The starting design is an antibody Fv set against a DUF507 family protein from a Candidatus Lokiarchaeota archaeon. All structures and binding effects described here are computed, and only experiments could confirm them.

Target: MVNFENIRSELEGNNEWKRSLAISKVDKAINEDKKIEEEIFDLFPDLLFDLSDGVDEFNVKGVIIKYLNNQDDENIKREVYEKLETRMEAWKEKEQKENIERKRKLIRDIKRLTSPL

Starting design: VH: DVQLQESGPSLVKPSQTLSLTCSVTGDSITKFYWSWIRKFPGNRLEYMGFVRNDGRPYYNPSLKSRISITRDTSKNQYYLDLNSVTTEDTATYYCANVRGRYWGQGTLVTVSA VL: DIVLTQSPATLSVTPGNSVSLSCRASQSVEQRLHWYQQKSHESPRLLIKYATQRASGIPSRFSGSGSGTDFTLSINSVETEDFGMYFCQQTMTYHRTFGGGTKLEIK

Predicted starting complex, target first:
Amino acid sequence: MVNFENIRSELEGNNEWKRSLAISKVDKAINEDKKIEEEIFDLFPDLLFDLSDGVDEFNVKGVIIKYLNNQDDENIKREVYEKLETRMEAWKEKEQKENIERKRKLIRDIKRLTSPL
Amino acid sequence: DVQLQESGPSLVKPSQTLSLTCSVTGDSITKFYWSWIRKFPGNRLEYMGFVRNDGRPYYNPSLKSRISITRDTSKNQYYLDLNSVTTEDTATYYCANVRGRYWGQGTLVTVSA
Amino acid sequence: DIVLTQSPATLSVTPGNSVSLSCRASQSVEQRLHWYQQKSHESPRLLIKYATQRASGIPSRFSGSGSGTDFTLSINSVETEDFGMYFCQQTMTYHRTFGGGTKLEIK
């Protein structure tokens, strides 16, 4: 298990540098097949909509995909998909068309690479 | 940890219905999608179909209306029924979750007069 | 049906050497291509999911690559326990299909 006390604080905080570093640490840990606590993962669907940096978005997408593909309970994926769609609908109201389409592609990639069907 | 075990007859006569049970232990079957897969002589694998965690099934078109995949959540089991079998249905039958992480040990079913 | 063609049909290798197994799809399956190992008298074992992701507990000597129609399973420094059948499977459609398999055997 990754040590989560500092990582959770950094992910929830307002310091963009510390948050980007924390995202990278979680991405590295999951790529090394380390287990990620549910409490840490639960921040990632929201992070997808709170970021301005494309590298961070790519890493958040990767964490979501790998985490969901390691979950045995298929109902967890449905809950995450519903959260992503809800956040997308709220987020897109003041966004430009190109940004909306980019974010839709991220969500579409998550669904395609994690769906059992 | 999740474990699967197939049970049912090892010998079935042509024209009869082949019925198999997959018993699941270690977790609730409502958390997974469940499949049946068979391996013919000569190492060819065929995906027969699956049932979703809400009970809706999908079947391989080559098996058309002679296949049924069902479940009983109170027994934590799911089932294969294959009607009107022929010798060409002789195979080792596996139950597995749809993602392929958990498999039963397989059960050989021979269809012979 | 999406046809998966695996090559070679049989691959003979001395333990310690590296090998690559090919799977080609008749149409794009994007990254919904998975690899299984099956040893004699055992059930299939998931090795690689979604073209590139190692399944839990799979040694790092196994890796997958590819997208679309052309996919490769690589085994670096083959060990004696690696001999057996290898199958690719696509899940792009509900009608899941398997490749015909590659037999990995000792040279």
């Amino acid at each position: 298990m990754v040590n989560f006390e500092n990582i959770r604080s950094e992910l929830e905080g307002n310091n963009e540098w510390k948050r980007s570093l924390a995202i990278s640490k979680v991405d590295k840990a999951i790529n090394e097949d380390k287990k990620i606590e549910e409490e840490i993962f639960d921040l990632f669907p929201d992070l997808l909509f709170d970021l301005s940096d494309g590298v961070d978005e790519f890493n958040v997408k990767g964490v979501i995909i790998k985490y969901l593909n390691n979950q045995d309970d298929e109902n967890i994926k449905r809950e995450v998909y519903e959260k992503l769609e809800t956040r997308m609908e709220a987020w897109k109201e003041k966004e430009q068309k190109e940004n909306i389409e980019r974010k839709r592609k991220l969500i579409r990639d998550i669904k395609r690479l994690t769906s059992p069907l | 940890d999740v474990q699967l075990q197939e049970s049912g007859p090892s010998l079935v006569k042509p024209s009869q219905t082949l019925s198999l049970t997959c018993s699941v232990t270690g977790d609730s079957i409502t958390k997974f999608y469940w499949s049946w897969i068979r391996k013919f002589p000569g190492n060819r694998l065929e995906y027969m179909g699956f049932v979703r965690n809400d009970g809706r099934p999908y079947y391989n078109p080559s098996l058309k209306s002679r296949i049924s995949i069902t479940r009983d959540t109170s027994k934590n089991q799911y089932y294969l029924d294959l009607n009107s079998v022929t010798t060409e249905d002789t195979a080792t039958y596996y139950c597995a979750n749809v993602r392929g992480r958990y498999w039963g040990q397989g059960t050989l079913v021979t269809v012979s007069a | 049906d999406i046809v998966l063609t695996q090559s070679p049909a049989t691959l003979s290798v001395t333990p310690g050497n590296s090998v690559s197994l090919s799977c080609r799809a008749s149409q794009s399956v994007e990254q919904r291509l998975h690899w299984y190992q099956q040893k004699s008298h055992e059930s299939p074992r998931l090795l690689i999911k979604y073209a590139t992701q190692r399944a839990s507990g799979i040694p790092s000597r196994f890796s997958g690559s590819g997208s679309g129609t052309d996919f490769t399973l690589s085994i670096n420094s083959v060990e004696t326990e690696d001999f057996g059948m290898y199958f690719c499977q696509q899940t792009m459609t509900y009608h899941r299909t398997f490749g015909g398999g590659t037999k990995l055997e000792i040279k």

Heavy- and light-chain residues carry the prefixes H: and L:, and target residues have none. Numbering runs sequentially along each chain and follows no antibody scheme.

The target's C-terminal residues, P116 and L117, rest among H:Y33, H:F50, H:R52, H:V98, L:Y94 and L:R96. The heavy chain also covers an acidic stretch, D72 to E74, while the light chain meets N69, N70 and R112.

Mutating Y to F at position L:50, in CDR-L2, is predicted to strengthen binding. The tyrosine lies against N69, whereas the phenylalanine also reaches L113 and T114. Losing the hydroxyl probably lets the ring settle against this partly nonpolar surface. The mutation is carried forward.

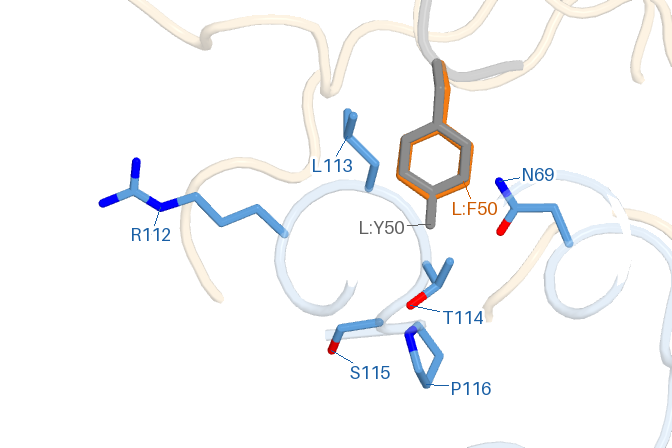
Y to F at L:50 near N69, L113 and T114, with the old side chain gray, the new one orange and target residues blue. These views use one predicted model apiece and draw its polar contacts as dashes; a bond that most other predictions lack is treated as absent in the text.

Changing T to D at position L:91, in CDR-L3, is computed to be unfavorable. The threonine only grazes L117, and the aspartate only grazes P116. H:N53 gains a hydrogen bond to R78, but H:Y33 and H:R52 lose their packing on L117. A charge with no target partner may unsettle the pocket around this leucine.

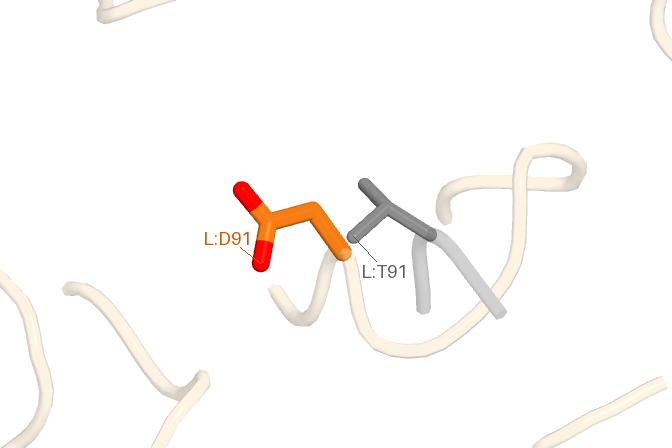
T to D at L:91, with no target residue close enough to be drawn.

A variant combining T to N at H:30, K to L at H:31 and R to Y at H:99 is expected to hurt binding severely. Beforehand, H:T30 and H:K31 make backbone hydrogen bonds with N75 and E74, and H:R99 forms a salt bridge with E74. The variant cannot be placed reliably on the target, so its contacts are unknown and no one mutation can be blamed.

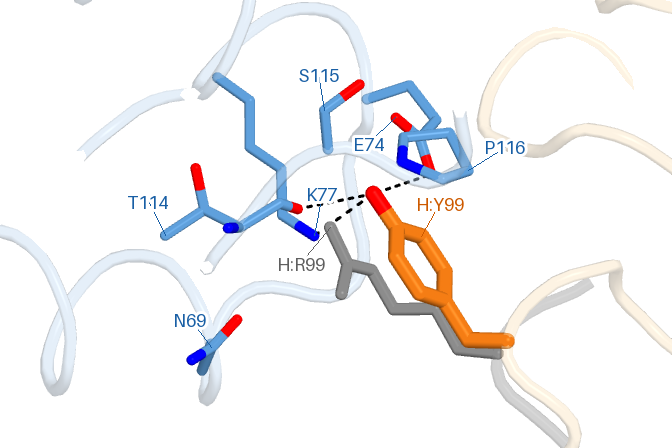
R to Y at H:99, shown with E74, K77, T114 and P116.

Together, Y to Q at H:102, F to I at L:50 and R to I at L:96 are predicted to weaken binding greatly. The glutamine keeps the hydrogen bond to D72 but lacks the ring's packing. L:I50 touches N69 without reaching L113 or T114, and L:I96 stays against L117 but cannot hydrogen-bond to the P116 backbone. Each smaller side chain gives something up, and the losses may add together.

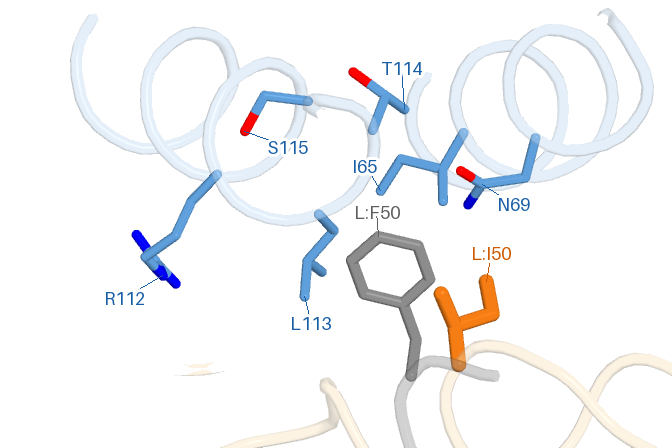
F to I at L:50, shown with N69, L113 and T114.

On its own, R to Y at position H:99, in CDR-H3, is computed to be unfavorable. The tyrosine preserves the packing on E74 and P116 and the hydrogen bond to the T114 backbone, but trades the E74 salt bridge for hydrogen bonds to E74 and K77. Elsewhere, H:T30 releases N75 and H:R52 releases L117. A bulky, neutral ring may fit poorly between these charged residues.

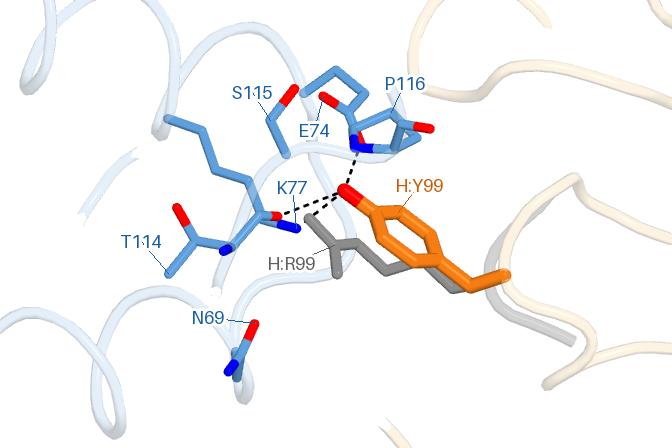
R to Y at H:99 beside E74, K77, T114 and P116.

Replacing M with E at position L:92, in CDR-L3, is expected to help. The methionine has no lasting contact with the target, while the glutamate forms a salt bridge with R112. L:E30 also gains a salt bridge with R108, so the benefit plausibly comes from matching an acidic patch to the basic face of this helix. This variant becomes the best design so far.

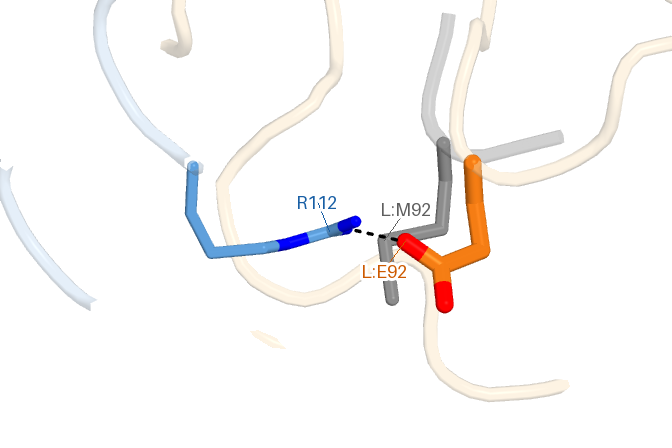
M to E at L:92, shown with R112.

Mutating R to Y at position L:96, in the same loop, is predicted to weaken binding sharply. Both side chains hydrogen-bond to the P116 backbone, so that contact does not explain the result. However, H:Y33 loses L117, H:R99 loses P116 and L:E30 loses R108. The ring may shift the target's tail, and the arginine's charge may suit the nearby terminal carboxylate.

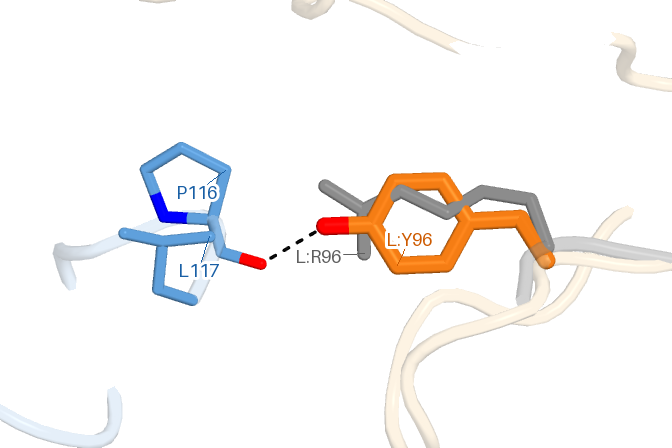
R to Y at L:96 near P116 and L117, with the old binder laid onto the new pose.

The combination of R to Y at H:52, R to K at H:99 and E to L at L:30 is computed to be highly unfavorable. The original residues pack on L117, pair with E74, and bridge to R108 and R112, respectively. No dependable pose emerges. Leucine cannot form the glutamate's salt bridges, but its share of the damage is unknown.

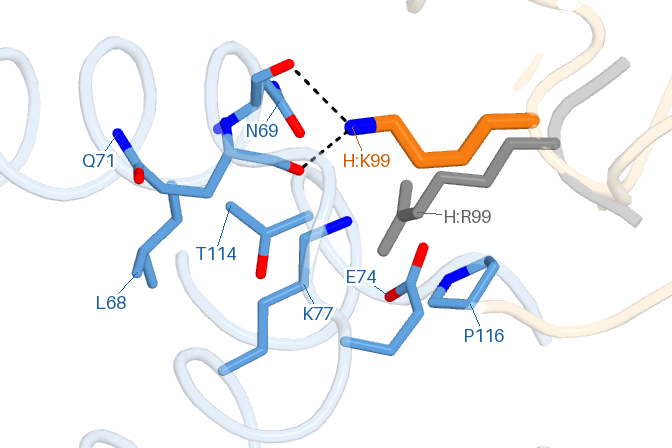
R to K at H:99, shown with E74, K77, T114 and P116.

Introducing Y to R at H:33, R to K at H:52 and Q to M at L:53 is expected to hurt substantially. In the best design so far, H:Y33 lies against E74, P116 and L117, H:R52 adjoins L117, and L:Q53 hydrogen-bonds to N69. The variant's position on the target is uncertain. Placing a charge where a ring covers the nonpolar tail is one possible cause.

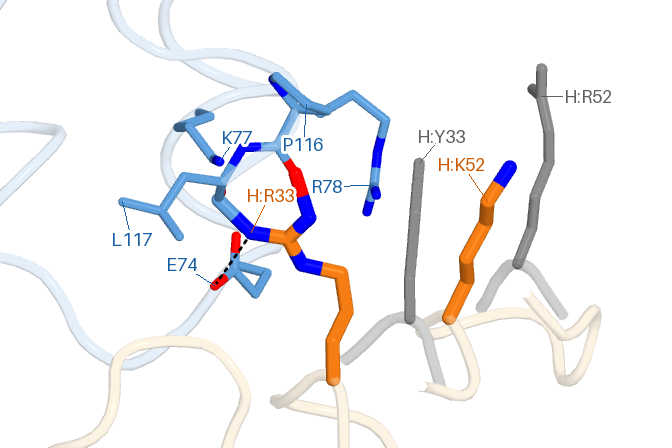
Y to R at H:33 and R to K at H:52, shown with E74, P116 and L117.

With Y to N at H:102, R to H at L:32 and E to L at L:92, binding is predicted to weaken markedly. These mutations replace a ring on D72, an arginine that hydrogen-bonds to the backbone of R112, S115 and L117, and a salt-bridge partner of R112. Shorter or nonpolar substitutes seem unlikely to do the same work, although there is no trustworthy pose to inspect.

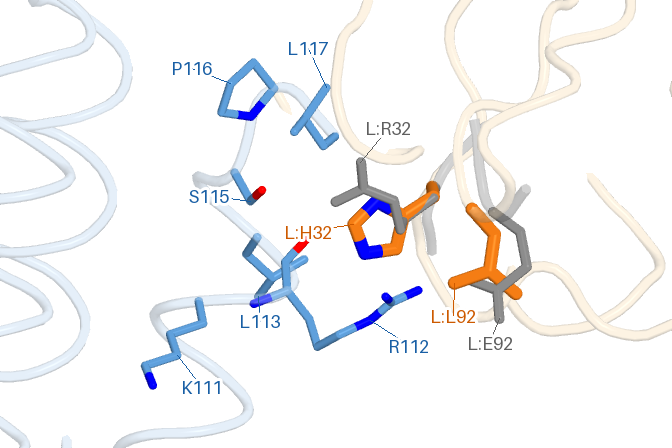
R to H at L:32 and E to L at L:92 near R112, S115 and L117, with the variant laid onto the earlier design's pose.

Changing F to Y at position H:50, in CDR-H2, is expected to hurt. Either ring packs on L117, but the variant loses the contacts of L:E30 with R108 and L:F50 with T114. The added hydroxyl may sit poorly beside the leucine and nudge the target, though the local contacts do not show this.

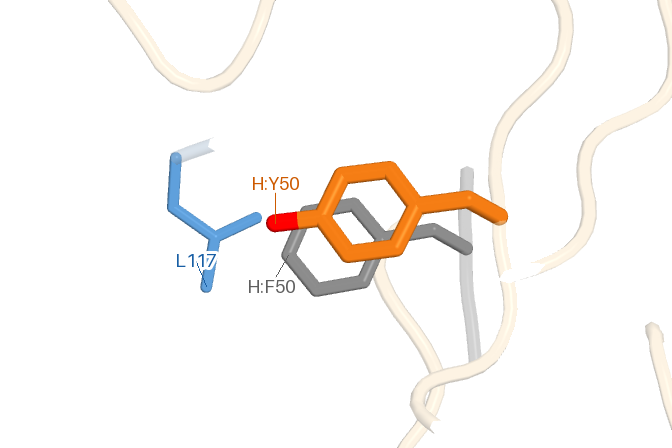
F to Y at H:50, shown with L117.

The same exchange, F to Y, at position H:32 in CDR-H1 is computed to be roughly neutral. Both rings rest on D72, and the hydroxyl adds no contact. The best design so far keeps its phenylalanine.

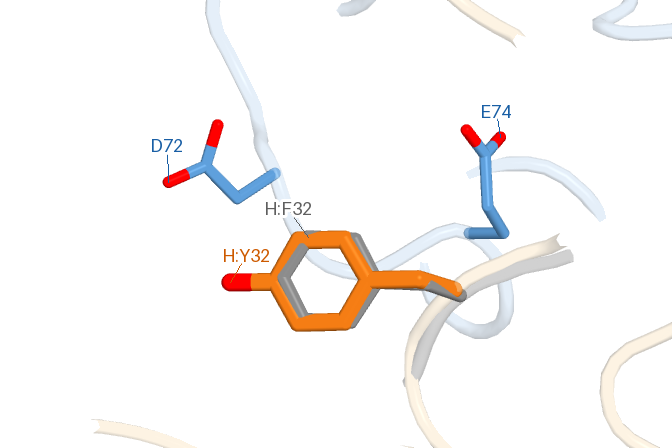
F to Y at H:32, shown with D72 and E74.

A variant with K to R at H:31, Y to G at H:33 and R to K at H:101 is predicted to weaken binding considerably. Before mutation, H:K31 lies against D73, H:Y33 covers E74 and the tail, and H:R101 forms a salt bridge with D72. The modelling yields no reliable placement. Removing the ring is the most drastic change chemically, but it is not tested alone.

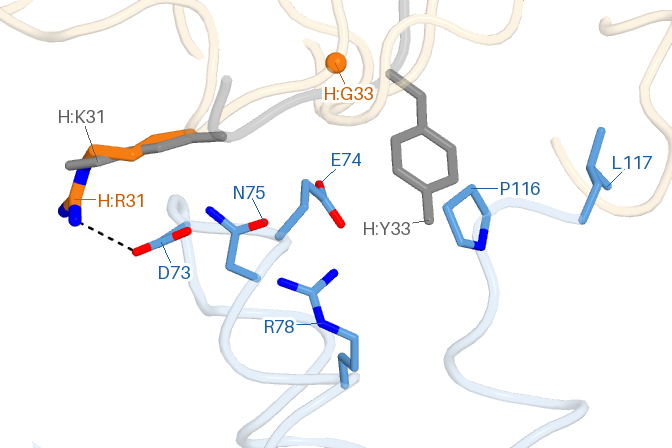
K to R at H:31 and Y to G at H:33, shown with D73, E74, P116 and L117.

Combining F to M at H:32, R to D at H:99 and Q to Y at L:53 is predicted to strengthen binding greatly. The methionine maintains the packing on D72. H:R99 pairs with E74 but sits close to the like charge of K77; the aspartate reverses this, pairing with K77 while lying near E74, and gives up the arginine's packing and its bond to T114. L:Y53 exchanges a hydrogen bond to N69 for packing on I65 and K66, and L:R32 gains a hydrogen bond to the P116 backbone. The new charge pairing and the wider coverage of the helix could each contribute. All three mutations are carried forward.

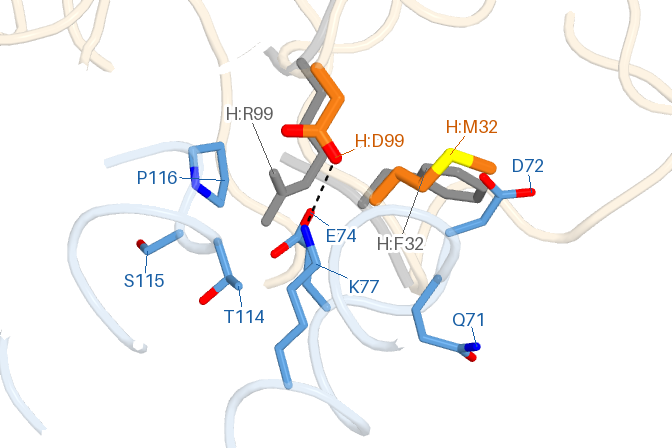
R to D at H:99 and F to M at H:32, shown with D72, E74 and K77.

Making D to R at H:99, E to D at L:30 and Y to N at L:94 is computed to be strongly unfavorable. The arginine recovers its former contacts, along with its closeness to K77. The shorter L:D30 reaches R112 but not R108, L:N94 only brushes L117, and L:R32 loses its bonds to S115 and P116. Since these changes coincide, they do not establish that aspartate beats arginine at H:99.

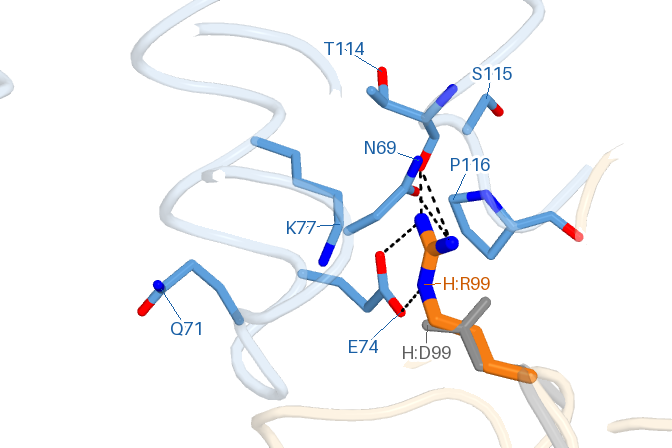
D to R at H:99, shown with N69, E74, K77 and P116.

The best design overall carries H:M32, H:D99, L:F50, L:Y53 and L:E92. It is predicted to bind far more strongly than the starting design, with a confidently modelled interface.

Final design: VH: DVQLQESGPSLVKPSQTLSLTCSVTGDSITKMYWSWIRKFPGNRLEYMGFVRNDGRPYYNPSLKSRISITRDTSKNQYYLDLNSVTTEDTATYYCANVDGRYWGQGTLVTVSA VL: DIVLTQSPATLSVTPGNSVSLSCRASQSVEQRLHWYQQKSHESPRLLIKFATYRASGIPSRFSGSGSGTDFTLSINSVETEDFGMYFCQQTETYHRTFGGGTKLEIK

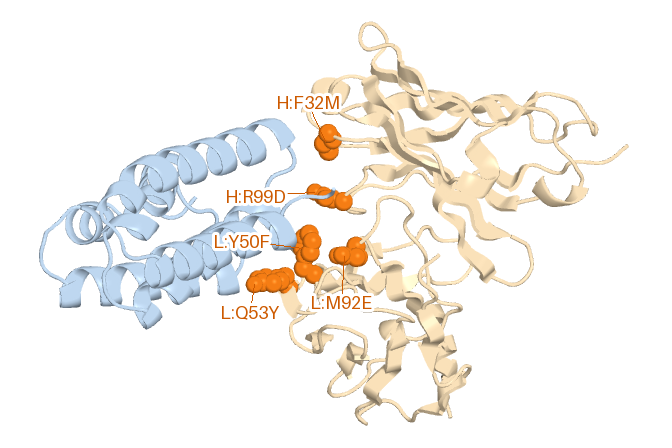
The whole final complex, with the target pale blue, the binder pale orange and side chains that differ from the start as orange spheres.

For this target, the predictions favor enclosing P116 and L117 with aromatic residues at H:33, H:50 and L:94, while arginines at L:32 and L:96 hydrogen-bond to the tail's backbone. They favor glutamates at L:30 and L:92 facing R108 and R112, phenylalanine at L:50 against L113 and T114, and H:R101 and H:Y102 on D72. Aspartate at H:99 opposite K77 and tyrosine at L:53 on I65 and K66 are supported only jointly, alongside methionine at H:32, a position that appears tolerant. The single mutations argue against a ring hydroxyl at H:50 or L:50, aspartate at L:91, and tyrosine at L:96 or H:99. Less directly, the combined variants caution against shrinking the rings around the tail or removing the acids that face the basic helix.